# Reading a minibinder interface on a Streptococcus nucleotidyltransferase domain protein

The starting design is an 85-residue minibinder that lays its third and fourth helices against a polymerase beta nucleotidyltransferase domain-containing protein from Streptococcus.

Target sequence: MGNAIINLISNIEFKKLLDETIRFELYQFGSSLEKEEFNDIDLLLIYKNSEKNKQNEILTLKKIIKSYLFKQYQIDIDITVLSENEEKEKKFLEQVNYIKVY

Starting design: QDILELEKEFKGKSPKEAKNFLLKLFKKFKIDSEFHSQVFKNALENGDYSDAFDAIIDYIRSERRLERYRRRRRRKKKKKKKKKQ

Structure prediction before any mutation:
């Protein structure tokens, strides 16, 4: 069943998992927001420029998010990572449908 | 299917060959991501060639997703422009 929209906005357990990590924003985007049936669920992680030298912490954060979502929802998701400056340059969020989830 | 072929090719490499292979791939794909470049550099310096390869693959997948959605946006803009004419 690949039609569930994950509501992370109201997921207190998920947010507590993230509270003591690096400074970042998390967005859901892609076909899962546009259609009832979809083959992929995508997250975009945008980390603040202050965290640019914390790539190991960002990797750990990706693993925590992927592990939680797989454990809770039995889905394997892709997480795209951009710096704050890279998103400003690429303007990816202006080009997709998205929901801010953290 | 380029990713599957890259995985087969990487698995066939000795450690010395893996480092050279990874450096060529990094250059070939012109990786310009701050995150992926830093992960790759750290992994390569530590001899974690599997992690360095994973950074390249993650970059390729990420760029394909970004480009897929950019193409969809361009098509929608062309439809709106045609409709106004």
């Amino acid at each position: 069943m690949g039609n569930a929209i994950i509501n992370l906005i109201s997921n207190i357990e998920f947010k507590k998992l993230l509270d003591e990590t690096i400074r970042f924003e998390l967005y859901q985007f892609g076909s899962s927001l546009e259609k009832e049936e979809f083959n992929d669920i995508d997250l975009l992680l945008i980390y603040k420029n202050s965290e640019k030298n914390k790539q190991n912490e960002i990797l750990t954060l990706k693993k925590i998010i992927k592990s939680y979502l797989f454990k809770q929802y039995q889905i394997d998701i892709d997480i795209t990572v951009l710096s704050e400056n890279e998103e400003k340059e690429k303007k990816f969020l202006e080009q997709v449908n998205y929901i801010k989830v953290y | 299917q380029d990713i599957l072929e890259l995985e087969k090719e990487f698995k066939g490499k000795s450690p010395k060959e893996a480092k050279n292979f990874l450096l060529k791939l990094f250059k070939k794909f012109k990786i310009d991501s701050e995150f992926h470049s830093q992960v790759f550099k750290n992994a390569l310096e530590n001899g974690d060639y599997s992690d360095a390869f994973d950074a390249i693959i993650d970059y390729i997948r990420s760029e394909r997703r970004l480009e897929r959605y950019r193409r969809r946006r361009r098509r929608k803009k062309k439809k709106k422009k045609k409709k106004k004419q």

On helix 3, F35 sits in a largely hydrophobic patch formed by the target's Y47, I58, L59, K62 and V81. On helix 4, R65 pairs with the target's acidic D40, D42 and D78, while Y69 rests on its F29, G30 and F92. All structures and binding effects here are computed predictions, not measurements.

## Helix 3 and the hydrophobic patch

Trial 1 swaps S to T at position 33 and F to L at position 35, and predicted binding is far weaker. No reliable binding arrangement emerges. S33 only grazed target E86, so losing the well-embedded ring at 35 is the likelier cause.

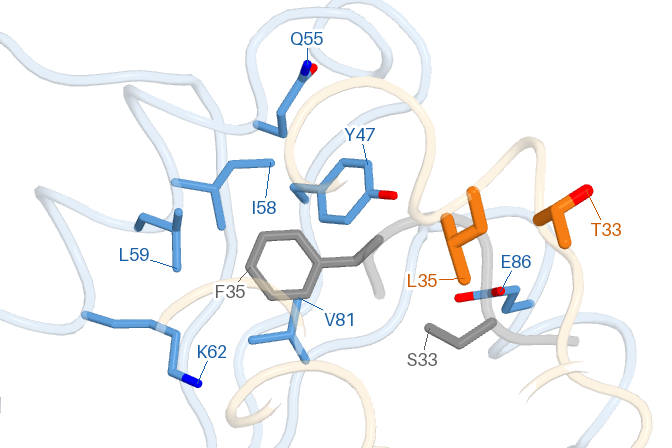
F to L at 35 and S to T at 33, overlaid on the earlier pose near target Y47, I58 and E86, with old side chains gray, new ones orange and target residues blue. These views use one predicted model apiece and draw its polar contacts as dashes; only those that persist from model to model count as bonds in the text.

Trial 2, E to K at position 34 with F to Q at position 35, underperforms badly in silico. Again the binder cannot be placed with confidence. Its E34 had hydrogen-bonded to target S83 and E86, and polar glutamine is a poor chemical match for the patch, so either swap could be responsible.

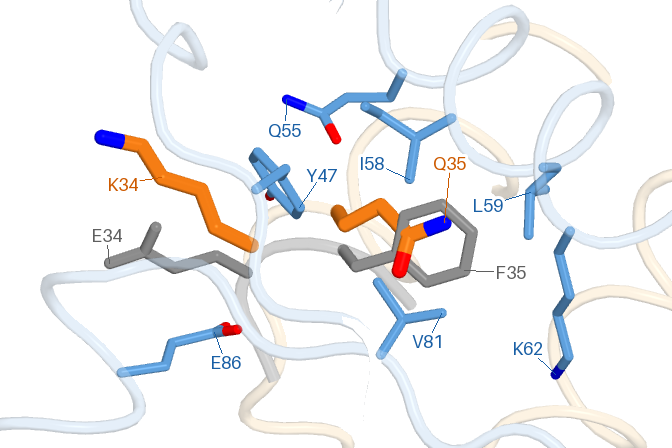
F to Q at 35 and E to K at 34, with target Y47, L59, V81 and E86.

## Helix 4 along the acidic and aromatic surfaces

Trial 3 combines L to Y at position 66, Y to H at position 69 and K to G at position 76, and is predicted to be tolerated, with essentially no change. Y66 reaches target Q95 as well as F92. H69 stays on target F29 and G30, leaves F92, and trades a hydrogen bond to the S31 backbone for one to D42. Position 76 was hardly engaged. Gains and losses may cancel, and the starting design stays.

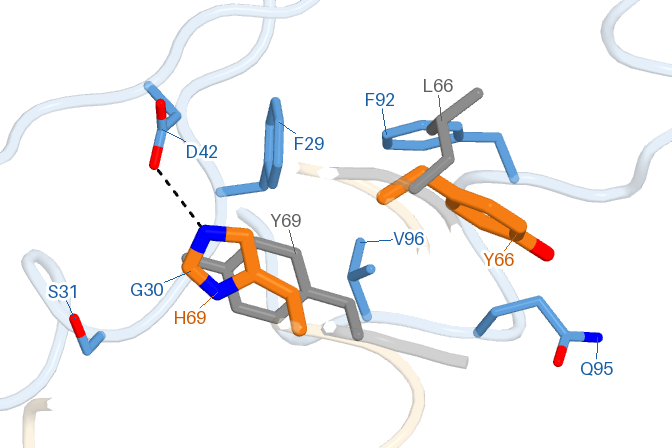
Y to H at 69 and L to Y at 66, with target F29, D42, F92 and Q95.

Trial 4 swaps R to Y at position 73 and outperforms the starting design in silico. Both side chains lie against target Q95, so the contacts do not explain the gain, though a ring may offer a firmer surface than flexible arginine. Y73 is carried forward.

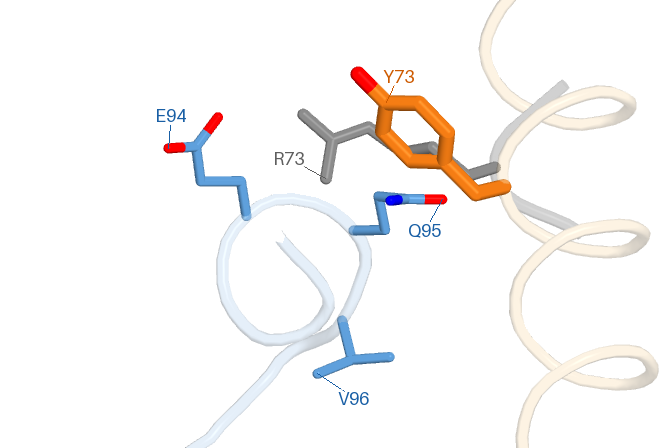
R to Y at 73, beside target E94, Q95 and V96.

In trial 5, R to Y at position 65 is predicted to be very damaging. Tyrosine still touches target D42 and D78 and hydrogen-bonds to the latter, but the salt bridges are gone. This lone swap suggests that the aspartates need a positive partner.

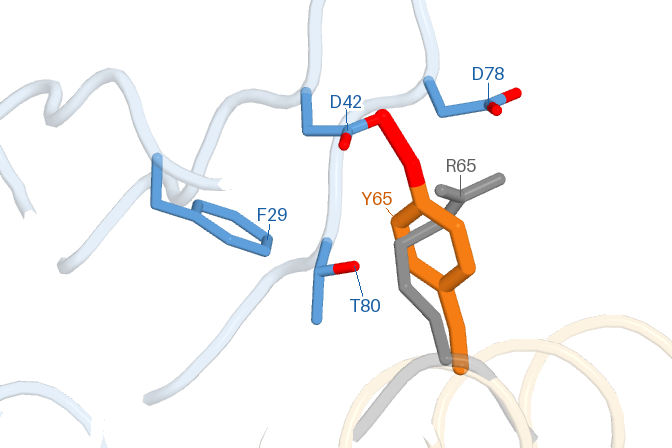
R to Y at 65, facing target D42 and D78.

Trial 6 swaps R to K at position 65 and R to F at position 70, and predicted binding is stronger. Lysine preserves the salt bridges to target D42 and D78. F70 settles against target F92 and Q95, where arginine only brushed Q95. That added packing is a plausible reason, although neither swap is tested alone. Both join the best design so far.

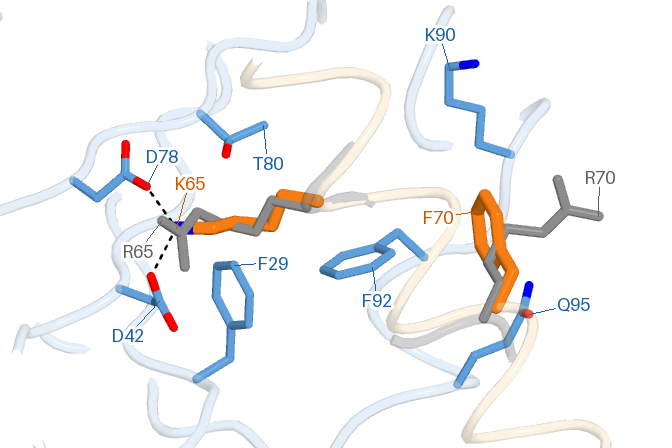
R to K at 65 and R to F at 70, with target D42, D78, F92 and Q95.

Trial 7, L to G at position 66 with Y to V at position 69, heavily underperforms the best design so far in silico. Glycine gives up leucine's packing against target K90 and F92 and may loosen the helix. Valine keeps target F29 and V96 but no longer reaches G30 or F92. Uncovering that surface probably contributes.

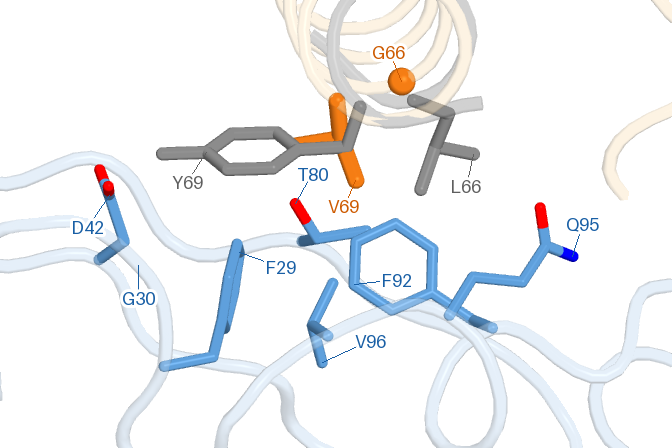
Y to V at 69 and L to G at 66, with target F29, G30, F92 and V96.

## The aromatic contacts and their neighbors

Trial 8 swaps F to Y at position 35 and Y to F at positions 69 and 73, giving weaker predicted binding. The rings at 69 and 73 keep their partners, whereas Y35 loses target Q55 and L59, and binder V39 also slips off L59. The patch may accommodate a hydroxyl poorly, though the other swaps cannot be cleared.

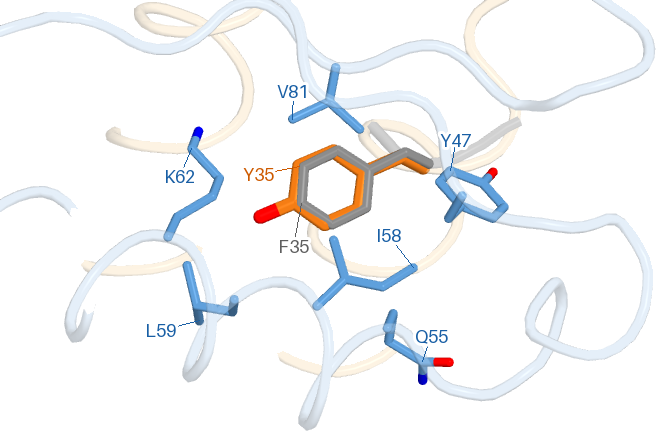
F to Y at 35, among target Y47, Q55, I58 and L59.

Trial 9 brings E to W at position 34, F to V at position 35 and K to N at position 65, a set predicted to be highly damaging. W34 adds contact with target Q55, but the short V35 misses target K62 and V81. Neutral N65 makes hydrogen bonds to target D42 and T80 in place of salt bridges. Lost bulk at 35 and lost charge at 65 are both plausible causes.

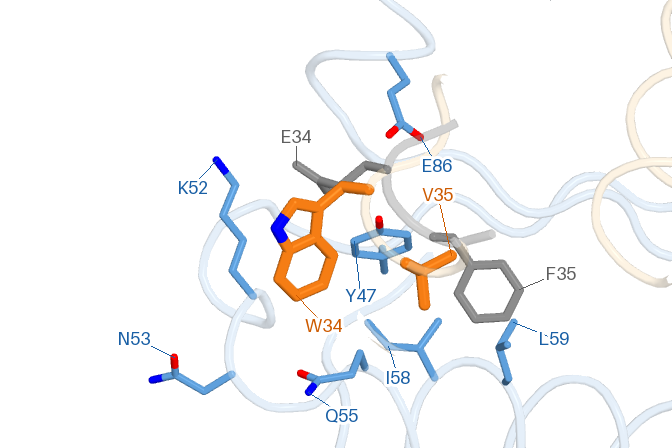
F to V at 35 and E to W at 34, with target Y47, K52, Q55 and I58.

With H to Y at position 36, trial 10 underperforms in silico. Histidine had no lasting contact, and tyrosine only skims target K62, I79, T80 and V81. Meanwhile binder F35 loses target K62, and binder E34 loses its hydrogen bond to target Y47. The larger ring seems to disturb its neighbors for little return.

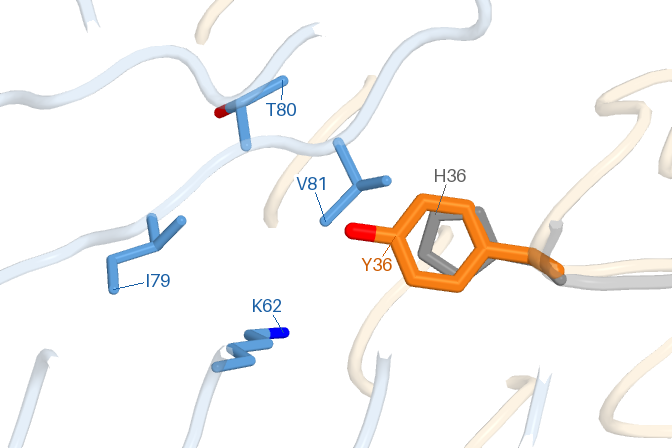
H to Y at 36, near target K62, I79, T80 and V81.

Trial 11 swaps Q to A at position 38, N to S at position 42 and S to L at position 62, and predicted binding is much weaker. L62 gains packing against target T80 and L82, but A38 cannot hydrogen-bond to target N53, and position 42 stays peripheral. Binder E34 also loses its bond to target Y47, and binder F70 leaves target F92, suggesting that both helices sit less well.

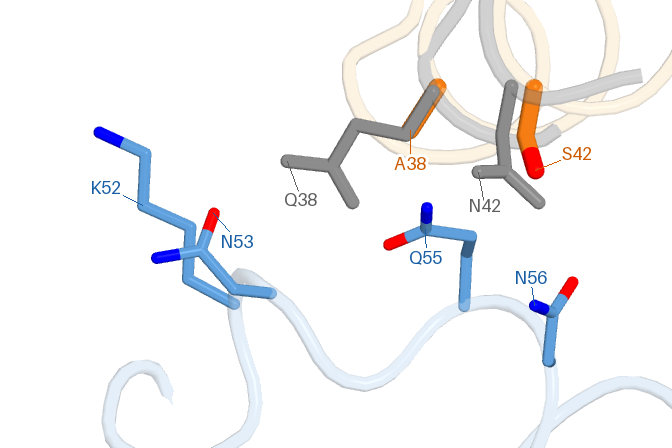
Q to A at 38 and N to S at 42, with target N53, Q55 and N56.

In trial 12, V to F at position 39 and Y to M at position 69 are together predicted to be very damaging. F39 meets the same target residues as valine, Q55 and L59, while binder F35 loses target Y47, perhaps through crowding. M69 retains target F29 and F92 but gives up G30 and V96.

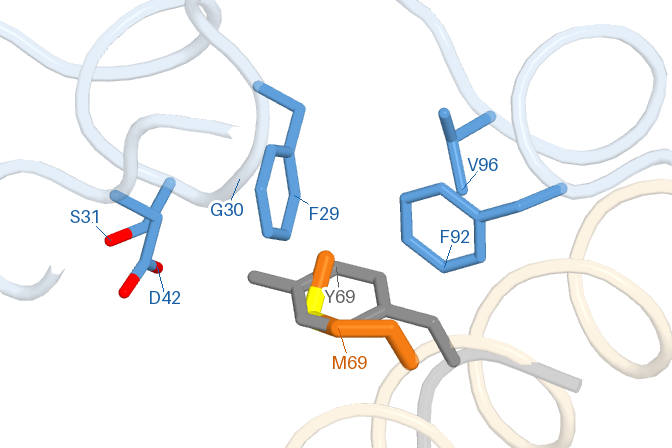
Y to M at 69, with target F29, G30, F92 and V96.

## The middle of helix 4 and the interface edges

Trial 13 swaps Q to K at position 38, L to F at position 66 and K to P at position 82, and is predicted to be advantageous. K38 keeps the hydrogen bond to target N53 and adds packing against K52. F66 extends beyond target K90 and F92 to T80 and L82, and binder E63 gains a salt bridge to K90. P82 has no lasting target contact. Broader coverage by the ring is an appealing explanation, but it is not isolated. All three swaps are kept.

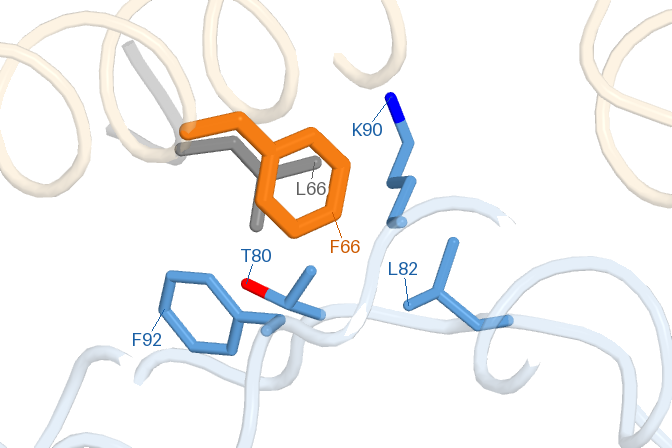
L to F at 66, with target T80, L82, K90 and F92.

Trial 14 combines E to Y at position 34, E to P at position 63 and K to E at position 65, and predicted binding is far weaker. No dependable complex is found. Glutamate at 65 would face the target's aspartates with like charge, while proline removes the partner of target K90 and could kink helix 4.

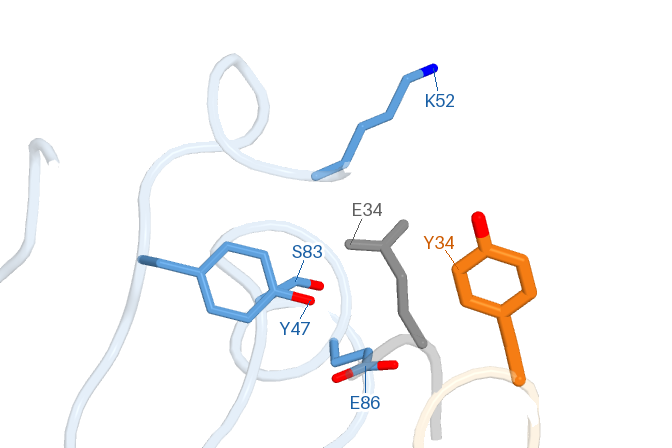
E to Y at 34, overlaid on the earlier pose near target Y47, K52, S83 and E86.

Trial 15 swaps D to P at position 32, K to D at position 38 and F to D at position 66, and underperforms severely in silico. The binder's placement is uncertain, so new contacts cannot be read. Replacing a ring with a short, charged side chain beside target L82 and F92 is one likely cost.

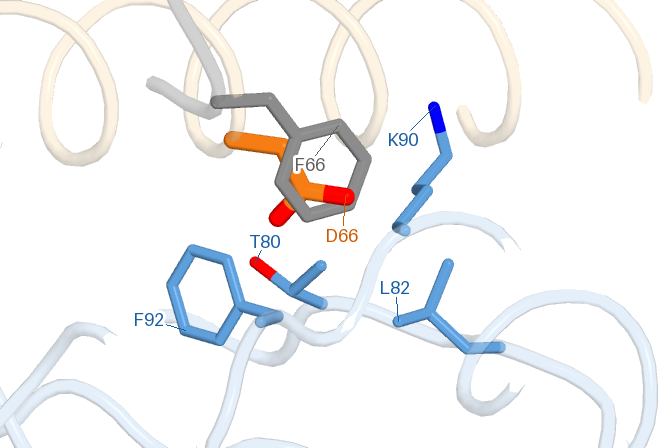
F to D at 66, with target T80, L82, K90 and F92.

In trial 16, E to D at position 63 with Y to L at position 69 weakens predicted binding. The shorter aspartate no longer reaches target K90, and leucine keeps target F29, F92 and V96 but misses G30. Either loss could matter.

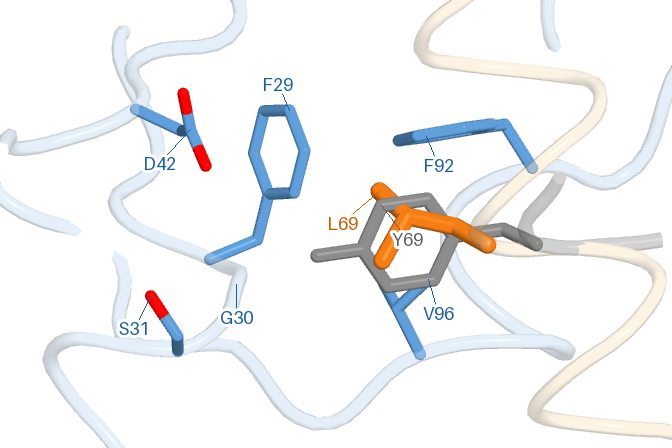
Y to L at 69, with target F29, G30, F92 and V96.

Trial 17, V to Q at position 39 with Y to S at position 73, is predicted to be damaging. Q39 only grazes target Q55 and L59, and S73 replaces packing against target Q95 with a hydrogen bond. Polar groups seem not to repay the packing lost.

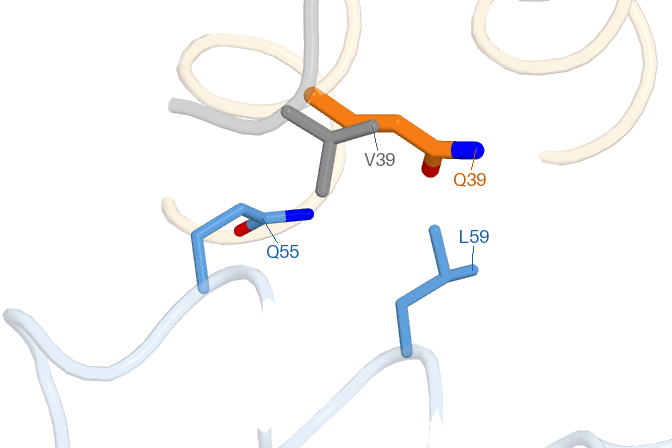
V to Q at 39, beside target Q55 and L59.

## The interface as a whole

The overall best design comes from trial 13, with far stronger predicted binding than the start. Its new residues are K38, K65, F66, F70, Y73 and P82.

Final design: QDILELEKEFKGKSPKEAKNFLLKLFKKFKIDSEFHSKVFKNALENGDYSDAFDAIIDYIRSERKFERYFRRYRRKKKKKKPKKQ

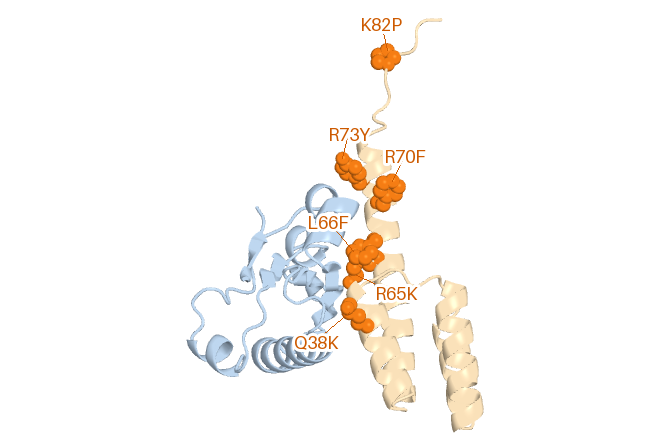
The final complex, with the target pale blue, the binder pale orange and side chains that differ from the start as orange spheres.

On helix 3, the predictions favor phenylalanine at 35 in the target's hydrophobic patch, supported by glutamate at 34, a long hydrogen-bonding side chain at 38 and compact, nonpolar valine at 39. On helix 4, they favor lysine or arginine at 65 for target D42 and D78, glutamate at 63 to reach target K90, and aromatic rings at 66, 69, 70 and 73 around target F29, F92 and Q95.

They disfavor removing or reversing the charge at 65, putting tyrosine at 36, making 35 smaller or more polar, putting glycine or aspartate at 66, and giving up the ring at 69. The evidence is most direct at 36, 65 and 73, where swaps are tested alone; the other preferences are inferred from combinations.